# Designing a nanobody against SRP19

The target is the signal recognition particle 19 kDa protein (SRP19) from Vulcanisaeta: MDRRDYWIIWTVYFDSSKSRGFGRKVPSNVAIKSPTIDELVKAISNLGLEFEVYGDKKHPGNWFEGPYGYVAVKKESAIRRFGSINKRRLLMLIARELVRIRQSTAQARSS

The starting nanobody, numbered sequentially rather than by an antibody scheme: QVQLQESGGGLVQAGGSLRLSCAAAGRTSNMLRWGWFRQAPGKEREFVGTMYLGATNPYYADSVKGRFIISRDNAKNTVYLQMNSLKPEDTAVYYCAARVFSIGRGDVHEYWGQGTQVTVSS

The predicted pose of the binder on its target:
Amino acid sequence: MDRRDYWIIWTVYFDSSKSRGFGRKVPSNVAIKSPTIDELVKAISNLGLEFEVYGDKKHPGNWFEGPYGYVAVKKESAIRRFGSINKRRLLMLIARELVRIRQSTAQARSS
Amino acid sequence: QVQLQESGGGLVQAGGSLRLSCAAAGRTSNMLRWGWFRQAPGKEREFVGTMYLGATNPYYADSVKGRFIISRDNAKNTVYLQMNSLKPEDTAVYYCAARVFSIGRGDVHEYWGQGTQVTVSS
Repeated sequence: MDRRDYWIIWTVYFDSSKSRGFGRKVPSNVAIKSPTIDELVKAISNLGLEFEVYGDKKHPGNWFEGPYGYVAVKKESAIRRFGSINKRRLLMLIARELVRIRQSTAQARSS
Repeated sequence: QVQLQESGGGLVQAGGSLRLSCAAAGRTSNMLRWGWFRQAPGKEREFVGTMYLGATNPYYADSVKGRFIISRDNAKNTVYLQMNSLKPEDTAVYYCAARVFSIGRGDVHEYWGQGTQVTVSS
């Protein structure tokens, strides 16, 4: 993987339980509490992007248990999908999709 | 509710190759990723590899890395395990698994196939 072609997106970027000094990259009002790698992958996939997934190397047989991991998003796919875009704008799109997924899941459960 | 069906198991000589398939049916829209596992007689189930739906890269256990290849056909809801350079130690029942995302905070349902026997003779 040529890392110059990718934006690296960590779960902590979207974690409302963390301050910006502890890794959050989006405003708290668009963050969610304790996002998982599964949720991050779902959000990025829903945006129609090309990506690779990397989990915790110490425990590979555990289905990436816990929130640790990152997604490498191919920059070209984001530009092709959204036009002129930078990493900060992409993070906001992912954050809004994460919020949408949480709200959608909660509503389906209560119905 | 997702139903998984493995196929392609059998008897093969050491050094040979075999391709397993796993087809998913049912409510597949919230599937997040595929997993391959195996269980040899008298041993605990062992992780083999995984691939997220939508991702371009699989992830493998060290014992099979470089010999096994996971691929998928999303239109058919099918994942494959290409097993090359097989060793007697690869003898096991191989299971396909899927994780299906159902709620926002780590509530994930796992579905398992019935398994398919792979026997590697020396």

All structures and binding outcomes here are computed predictions, not measurements.

## The target's helices

The first design is L32F/G35D/Y52E. Binder L32, in CDR1, rests against target D38 and K42, and G35 grazes target W63. In CDR2, Y52 hydrogen-bonds to target D38 and contacts V41, V53 and F64. Together the edits seem to diminish predicted affinity sharply. No reliable pose emerges, so new contacts can't be read. Swapping an aromatic ring for a negative charge beside target D38 is a plausible culprit, though the other edits may contribute.

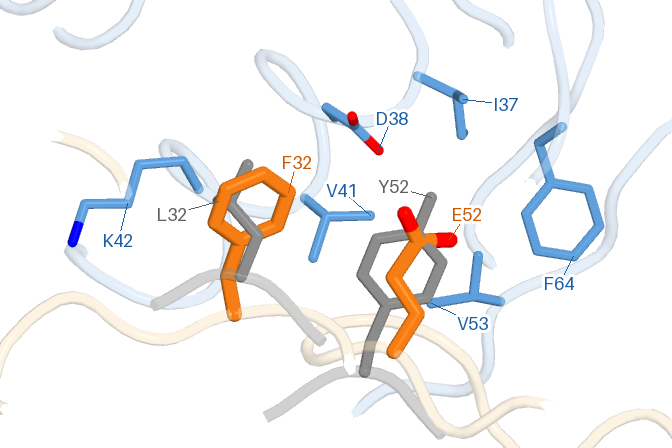
Y52E and L32F laid onto the earlier pose near target D38, V41, K42 and F64, with old side chains gray, new ones orange and target residues blue. The close-ups each come from a single predicted structure, whose polar contacts are dashed; the discussion ignores those that don't recur across predictions.

Back on the starting design, F101S/S102N/G104D changes CDR3. Binder F101 lies against target E39 and I101, S102 has no lasting partner, and G104 brushes target T105. Next to the start, this variant is predicted to bind worse. Binder S101 and N102 hold nothing, D104 only skims the target's C-terminal helix, and L32 loses target K42. Giving up a large hydrophobic side chain at 101 is a likely cost.

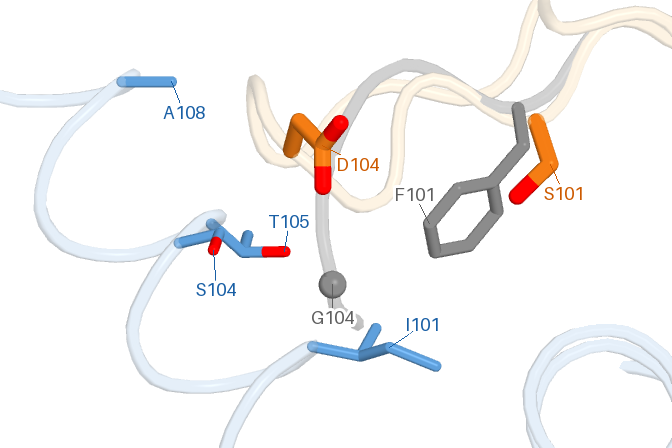
G104D and F101S, with the old binder laid onto the new pose, near target I101, S104, T105 and A108.

F101L/S102I/I103P changes the same F101 and S102, plus binder I103, which lightly touches target T105 and R109. The modelled complex is likely no different in strength from the starting one. Binder L101 contacts target E39 and K42, P103 settles against T105, and I102 stays free. The backbone of binder S29 also gains a hydrogen bond to target K42. In this setting, leucine apparently supplies enough nonpolar surface to replace phenylalanine.

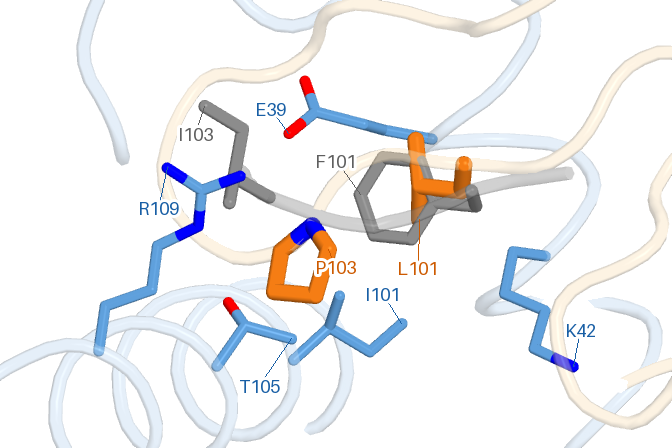
F101L and I103P near target E39, K42, I101 and T105.

## CDR2 and the target's strand and aromatic patch

T50V/T56L/I103P pairs that proline with edits in CDR2. Binder T50 grazes target W63 and F64, while T56 hydrogen-bonds to the backbone of F51 in a target strand. Predicted binding strength seems higher than for the start, and this becomes the best design so far.

Binder V50 sits against target W63. L56 keeps the backbone-to-backbone bond and lays its side chain over target F51, E52 and K74, while P103 just brushes target S104. The binder's framework residues F37 and F47 move onto target F64, and its Y59 reaches target Y54. Better nonpolar coverage probably explains the gain, since even glutamate and lysine offer hydrocarbon stems, but no edit is tested alone.

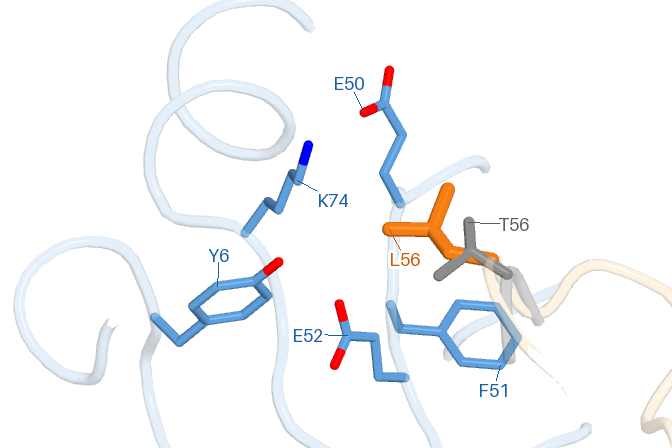
T56L near target F51, E52 and K74.

On that new base comes R33P/V50Y. Binder R33, in CDR1, now forms a salt bridge with target D38 and leans on F64, while V50 contacts W63. Here's what the pair does in the model: it keeps affinity about unchanged, and is not carried forward. Binder P33 and Y50 both meet target W63, L32 gains V41, and F101 gains D38. This packing may offset losing the R33 salt bridge and another between binder R99 and target E65.

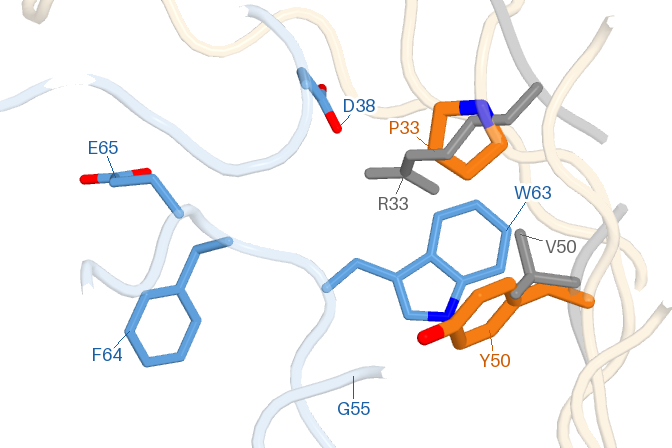
R33P and V50Y near target D38, W63 and F64.

R33M/Y59R replaces the same arginine along with binder Y59, which covers target Y54, G55 and W63. The modelled pair appears to impair binding severely. Binder M33 contacts target W63 and F64 but cannot form a salt bridge, and R59 keeps only Y54. Binder R105 also ends up near the like-charged target R109. Losing both a charge pair and an aromatic cover probably outweighs what methionine adds.

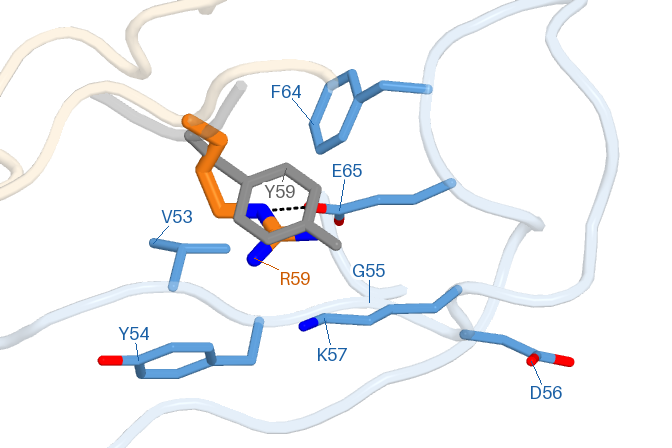
Y59R near target Y54, G55 and K57.

R33S/L56T/F101L takes binder R33 off target D38 and F64, L56 off F51, E52 and K74, and F101 off E39, K42 and I101. These edits seem to diminish predicted affinity greatly. The pose shifts: binder S33 hydrogen-bonds to target D38, T56 loses the backbone bond and only grazes F51, and L101 retains just I101. Shrinking side chains in every CDR at once may leave too little to hold the binder in place.

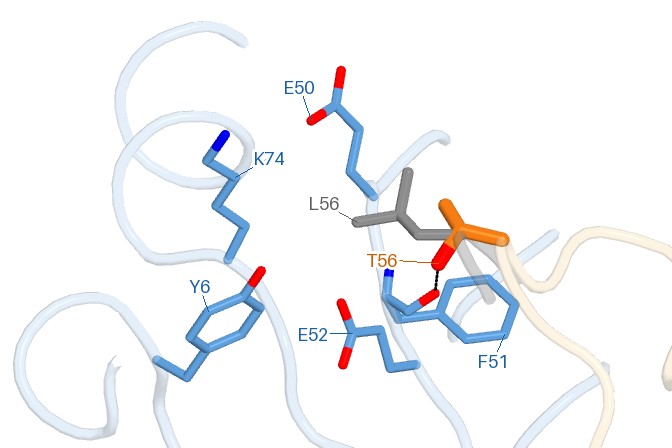
L56T near target F51, E52 and K74.

## CDR1, CDR3 and the surface around target D38

S29D/G104S/R105T changes peripheral positions. Binder S29 and R105 have no stable partners, and G104 brushes target T105. Next to the best design so far, the variant is predicted to bind much worse. Binder D29 stays free, while S104 and T105 skim the C-terminal helix. Elsewhere, binder F47 loses target F64, Y59 loses Y54 and F101 loses E39. The edited residues' own contacts don't explain so large a drop.

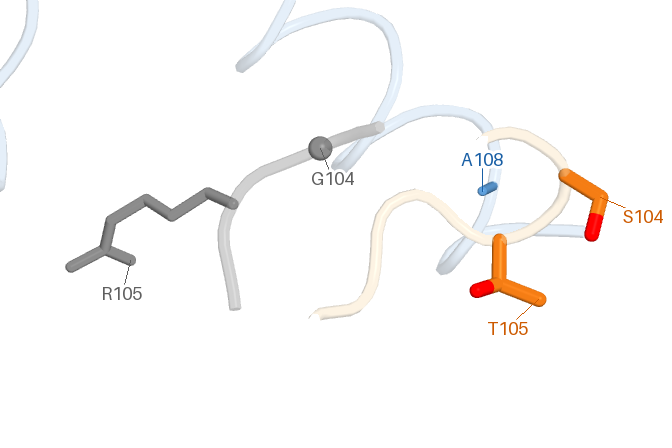
R105T and G104S, with the old binder laid onto the new pose, near target A108.

R33S/F101L/R105S again changes the binder's salt bridge to target D38, its ring against target E39, K42 and I101, and its unengaged R105. The modelled complex is likely far looser than with the best design so far. Binder S33 contacts target W63, while L101 and S105 merely brush target T105. Binder Y52 loses its hydrogen bond to target D38, and F47 and Y59 let go of F64 and W63 respectively. The damage seems to spread across the interface.

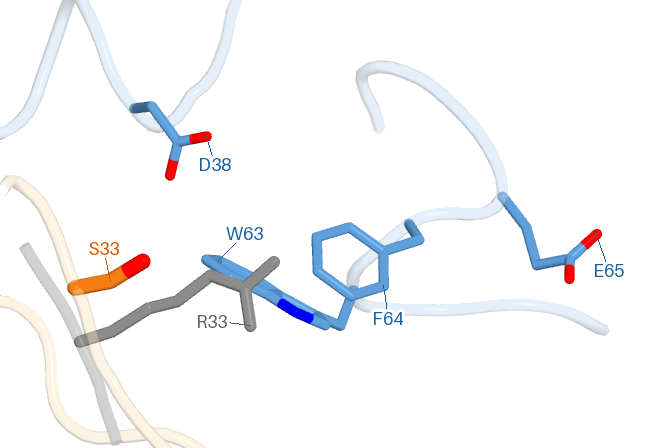
R33S near target D38, W63 and F64.

R33S/L56I/F101L combines the same edits at 33 and 101 with a change to binder L56, which lies along target F51, E52 and K74. Predicted binding strength seems much lower than for the best design so far. Binder S33 hydrogen-bonds to target D38 and touches W63, L101 keeps only I101, and I56 leaves the target. Binder Y52 again loses its bond to D38. Weaker anchoring overall may matter more here than isoleucine's shape.

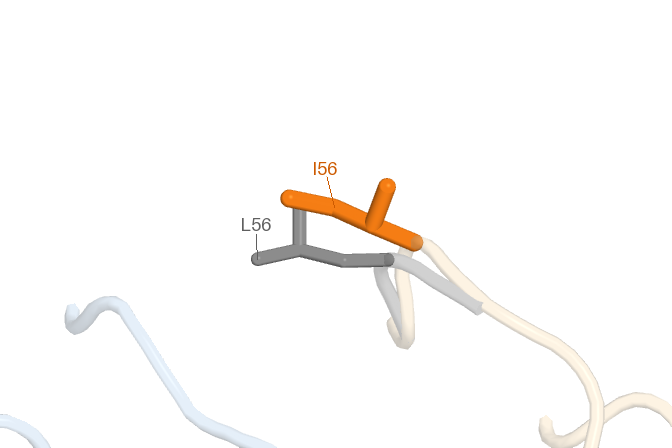
L56I, with the old binder laid onto the new pose and no target residue close enough to draw.

In L32Y/P103L/R105W, the outgoing binder L32 rests on target D38, P103 grazes target S104, and R105 is free. Here's what these edits do: they lower predicted affinity substantially. Yet binder Y32 hydrogen-bonds to target D38, and W105 spreads over D38, E39, K42 and I101, with a backbone bond to target T105. Binder L103 skims the C-terminal helix, and F101 loses target E39. The tryptophan may compete with F101, but the contacts alone don't account for the loss.

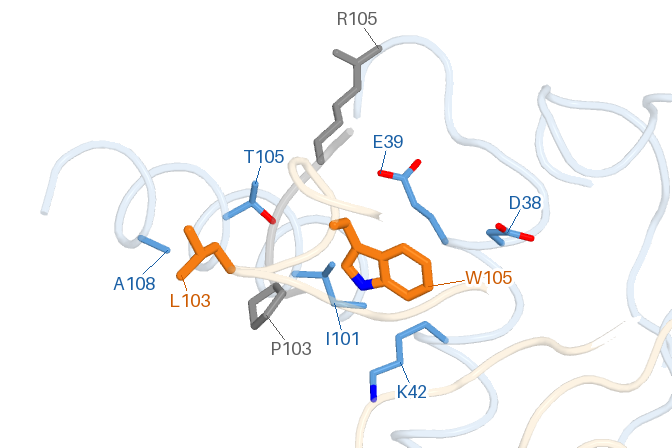
R105W and P103L, with the old binder laid onto the new pose, near target D38, E39, K42, I101 and T105.

N30D/R33M/P103T replaces binder N30, which has no partner, R33, which holds target D38 and F64, and the lightly engaged P103. In the model, this appears to impair binding. Neither D30 nor M33 of the binder finds a lasting contact, T103 only grazes target T105 and A108, and R99 loses its salt bridge to target E65. The lost charge pairs, with nothing replacing them, are the likely cause.

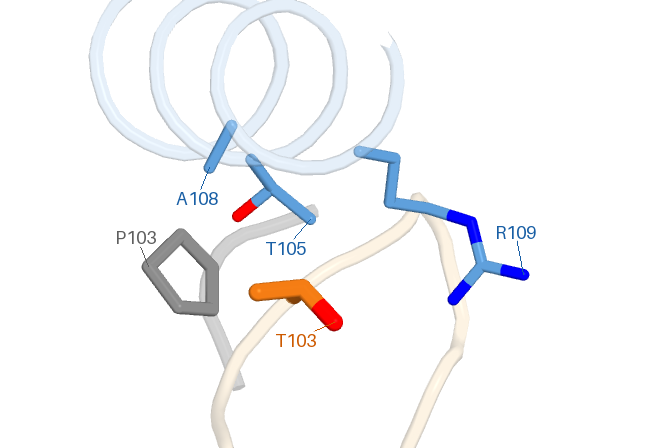
P103T, with the old binder laid onto the new pose, near target T105, A108 and R109.

R99N/R105I removes arginines from CDR3. Binder R99 forms salt bridges with target D38 and E65, whereas R105 has no steady partner. The pair seems to leave predicted affinity intact, and the best design so far stays. Binder N99 just reaches target E65, I105 brushes target T105 and R109, and F101 loses E39. The R99 salt bridges look dispensable here, perhaps because binder R33 remains available to target D38.

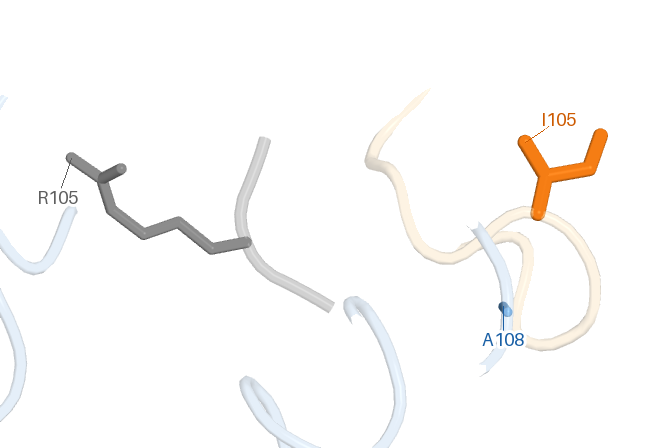
R105I, with the old binder laid onto the new pose, near target A108.

L32T/R33A/R105T changes binder L32 and R33, both on target D38, plus the free R105. Next to the best design so far, it is expected to bind worse. The pose shifts, with binder T32 hydrogen-bonding to target D38, A33 contacting W63, and T105 grazing target R102. Binder Y52 loses its own bond to D38, and Y59 leaves W63. A neutral hydrogen bond at 32 seems insufficient compensation.

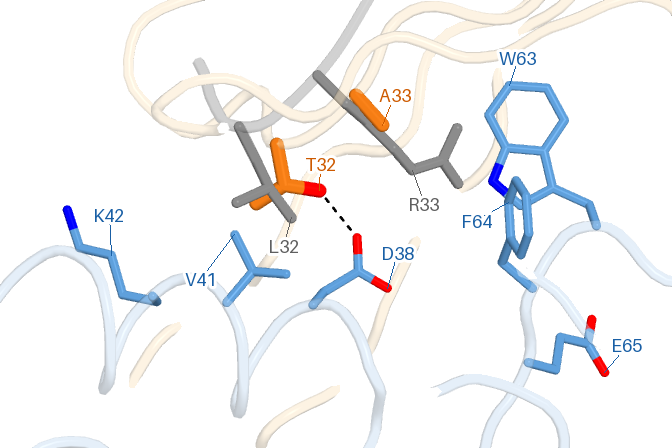
L32T and R33A near target D38, K42, W63 and F64.

G104S/V108T edits binder G104, which brushes target T105, and V108, which has no stable contact. The modelled complex is likely tighter than with the best design so far, so both edits are carried forward. Binder S104 only grazes target S104 and A108, and T108 grazes R109. Elsewhere, binder R33 gains packing with target D38, Y52 with F64, and P103 with target S104. Binder R99 loses target E65, but E110 also moves away from that like charge.

The benefit may be indirect, with serine restricting a loop that glycine left flexible. G104S also appeared in the weaker S29D/G104S/R105T, so its companions evidently matter.

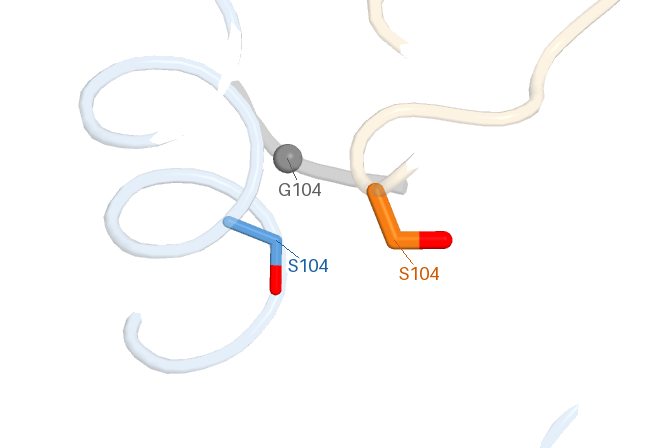
G104S, with the old binder laid onto the new pose, near target S104.

## The strand and its neighboring contacts

From this base, N57S/Y59M/R99Y changes binder N57, which grazes target E52, Y59, which covers Y54, G55 and W63, and R99, which pairs with D38. Predicted binding strength seems lower than for the best design so far. Binder S57 hydrogen-bonds to target E52 and M59 contacts V53, Y54 and W63, but Y99 only brushes F64. Binder F47 loses target W63, and Y52 loses F64. Since R99N was tolerated earlier, thinner aromatic packing is a likelier explanation than the missing salt bridge alone.

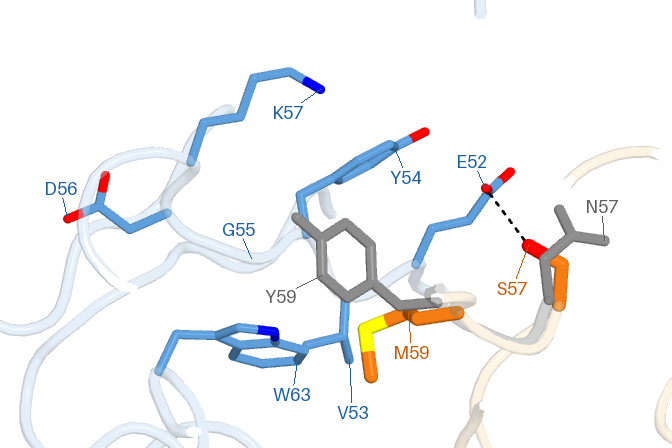
Y59M and N57S near target E52, V53, Y54 and W63.

R33S/L56I/S104G replaces binder R33 on target D38 and F64, L56 along the strand, and S104 at the edge of the C-terminal helix. Here's what that does: it lowers predicted affinity steeply. This time binder I56 keeps all of leucine's contacts and adds target E50. However, binder S33 only grazes target F64, G104 skims the helix, and P103 loses target S104. That points more toward the edits at 33 and 104.

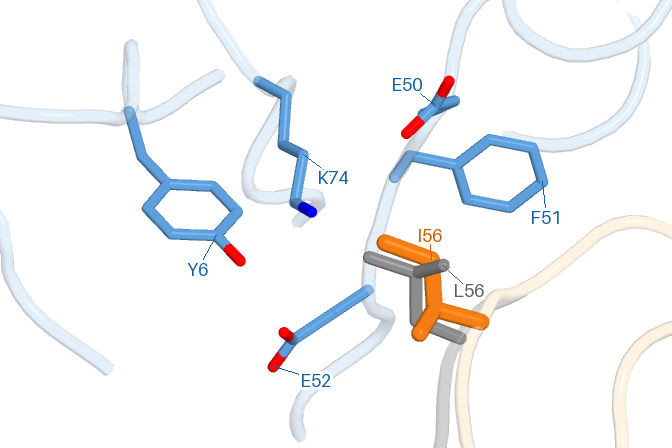
L56I near target E50, F51, E52 and K74.

L32P/N57L changes binder L32, against target D38, and N57, lightly touching E52. The modelled pair appears to impair binding badly. Binder P32 still contacts target D38 and L57 lies against E52, but the pose shifts. Binder R33, F47 and V50 all lose target F64, with R33 turning to W63. Proline may distort CDR1, or leucine may reposition CDR2.

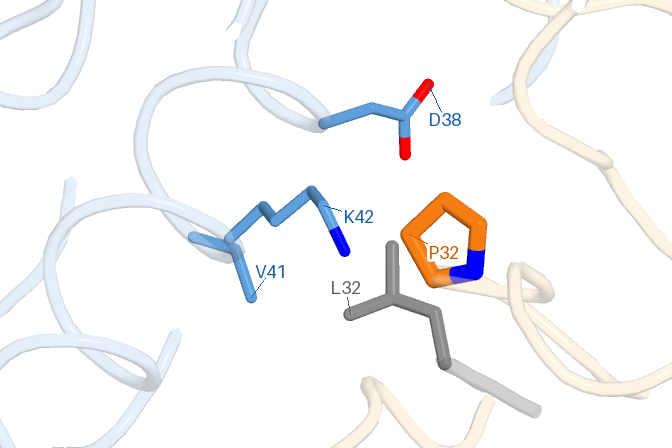
L32P near target D38, V41 and K42.

R33A/F101L trims binder R33, on target D38 and F64, and F101, on target E39, K42 and I101. The edits seem to diminish predicted affinity. Binder A33 makes no lasting contact, L101 keeps only target K42, and P103 loses target S104 and T105. Since F101L was tolerated in an early design that kept R33, the arginine is the stronger suspect, though the background differs.

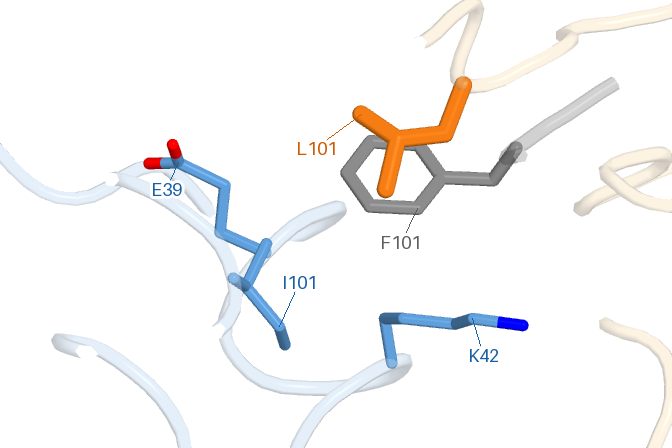
F101L near target E39, K42 and I101.

## What this target wants

The best design overall carries T50V/T56L/I103P/G104S/V108T. It is predicted to bind far better than the start, with a confidently modelled interface: QVQLQESGGGLVQAGGSLRLSCAAAGRTSNMLRWGWFRQAPGKEREFVGVMYLGALNPYYADSVKGRFIISRDNAKNTVYLQMNSLKPEDTAVYYCAARVFSPSRGDTHEYWGQGTQVTVSS

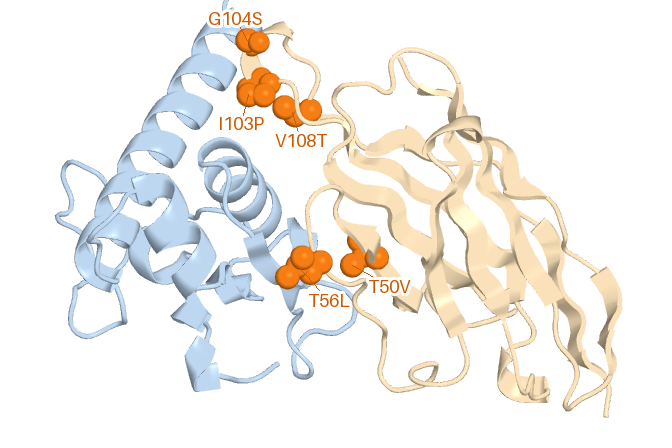
The whole final complex, with the target pale blue, the binder pale orange and side chains that differ from the start as orange spheres.

The predictions favor nonpolar and aromatic cover for target W63 and F64, supplied by binder F37, F47, V50, Y52 and Y59. Along the target strand, they favor leucine at binder 56, bonding to the backbone of F51 while covering F51, E52 and K74.

At target D38, they favor a salt bridge from binder R33, a hydrogen bond from Y52 and packing from L32. Every design replacing R33 fares worse except R33P/V50Y, where new packing may compensate. Binder R99 also pairs with D38 but looks more negotiable.

In CDR3, the predictions favor a large hydrophobic residue at 101, preferably phenylalanine, against target E39, K42 and I101. They also favor binder P103 against the C-terminal helix, with small polar residues at 104 and 108, although these are only tested in combinations.

What the predictions disfavor is an acid in place of binder Y52, loss of the ring at 59, or a smaller residue at 33 without compensation, each judged alongside other edits. Extra local contacts, as with W105 or L57, are no assurance of better predicted binding when established contacts slip elsewhere.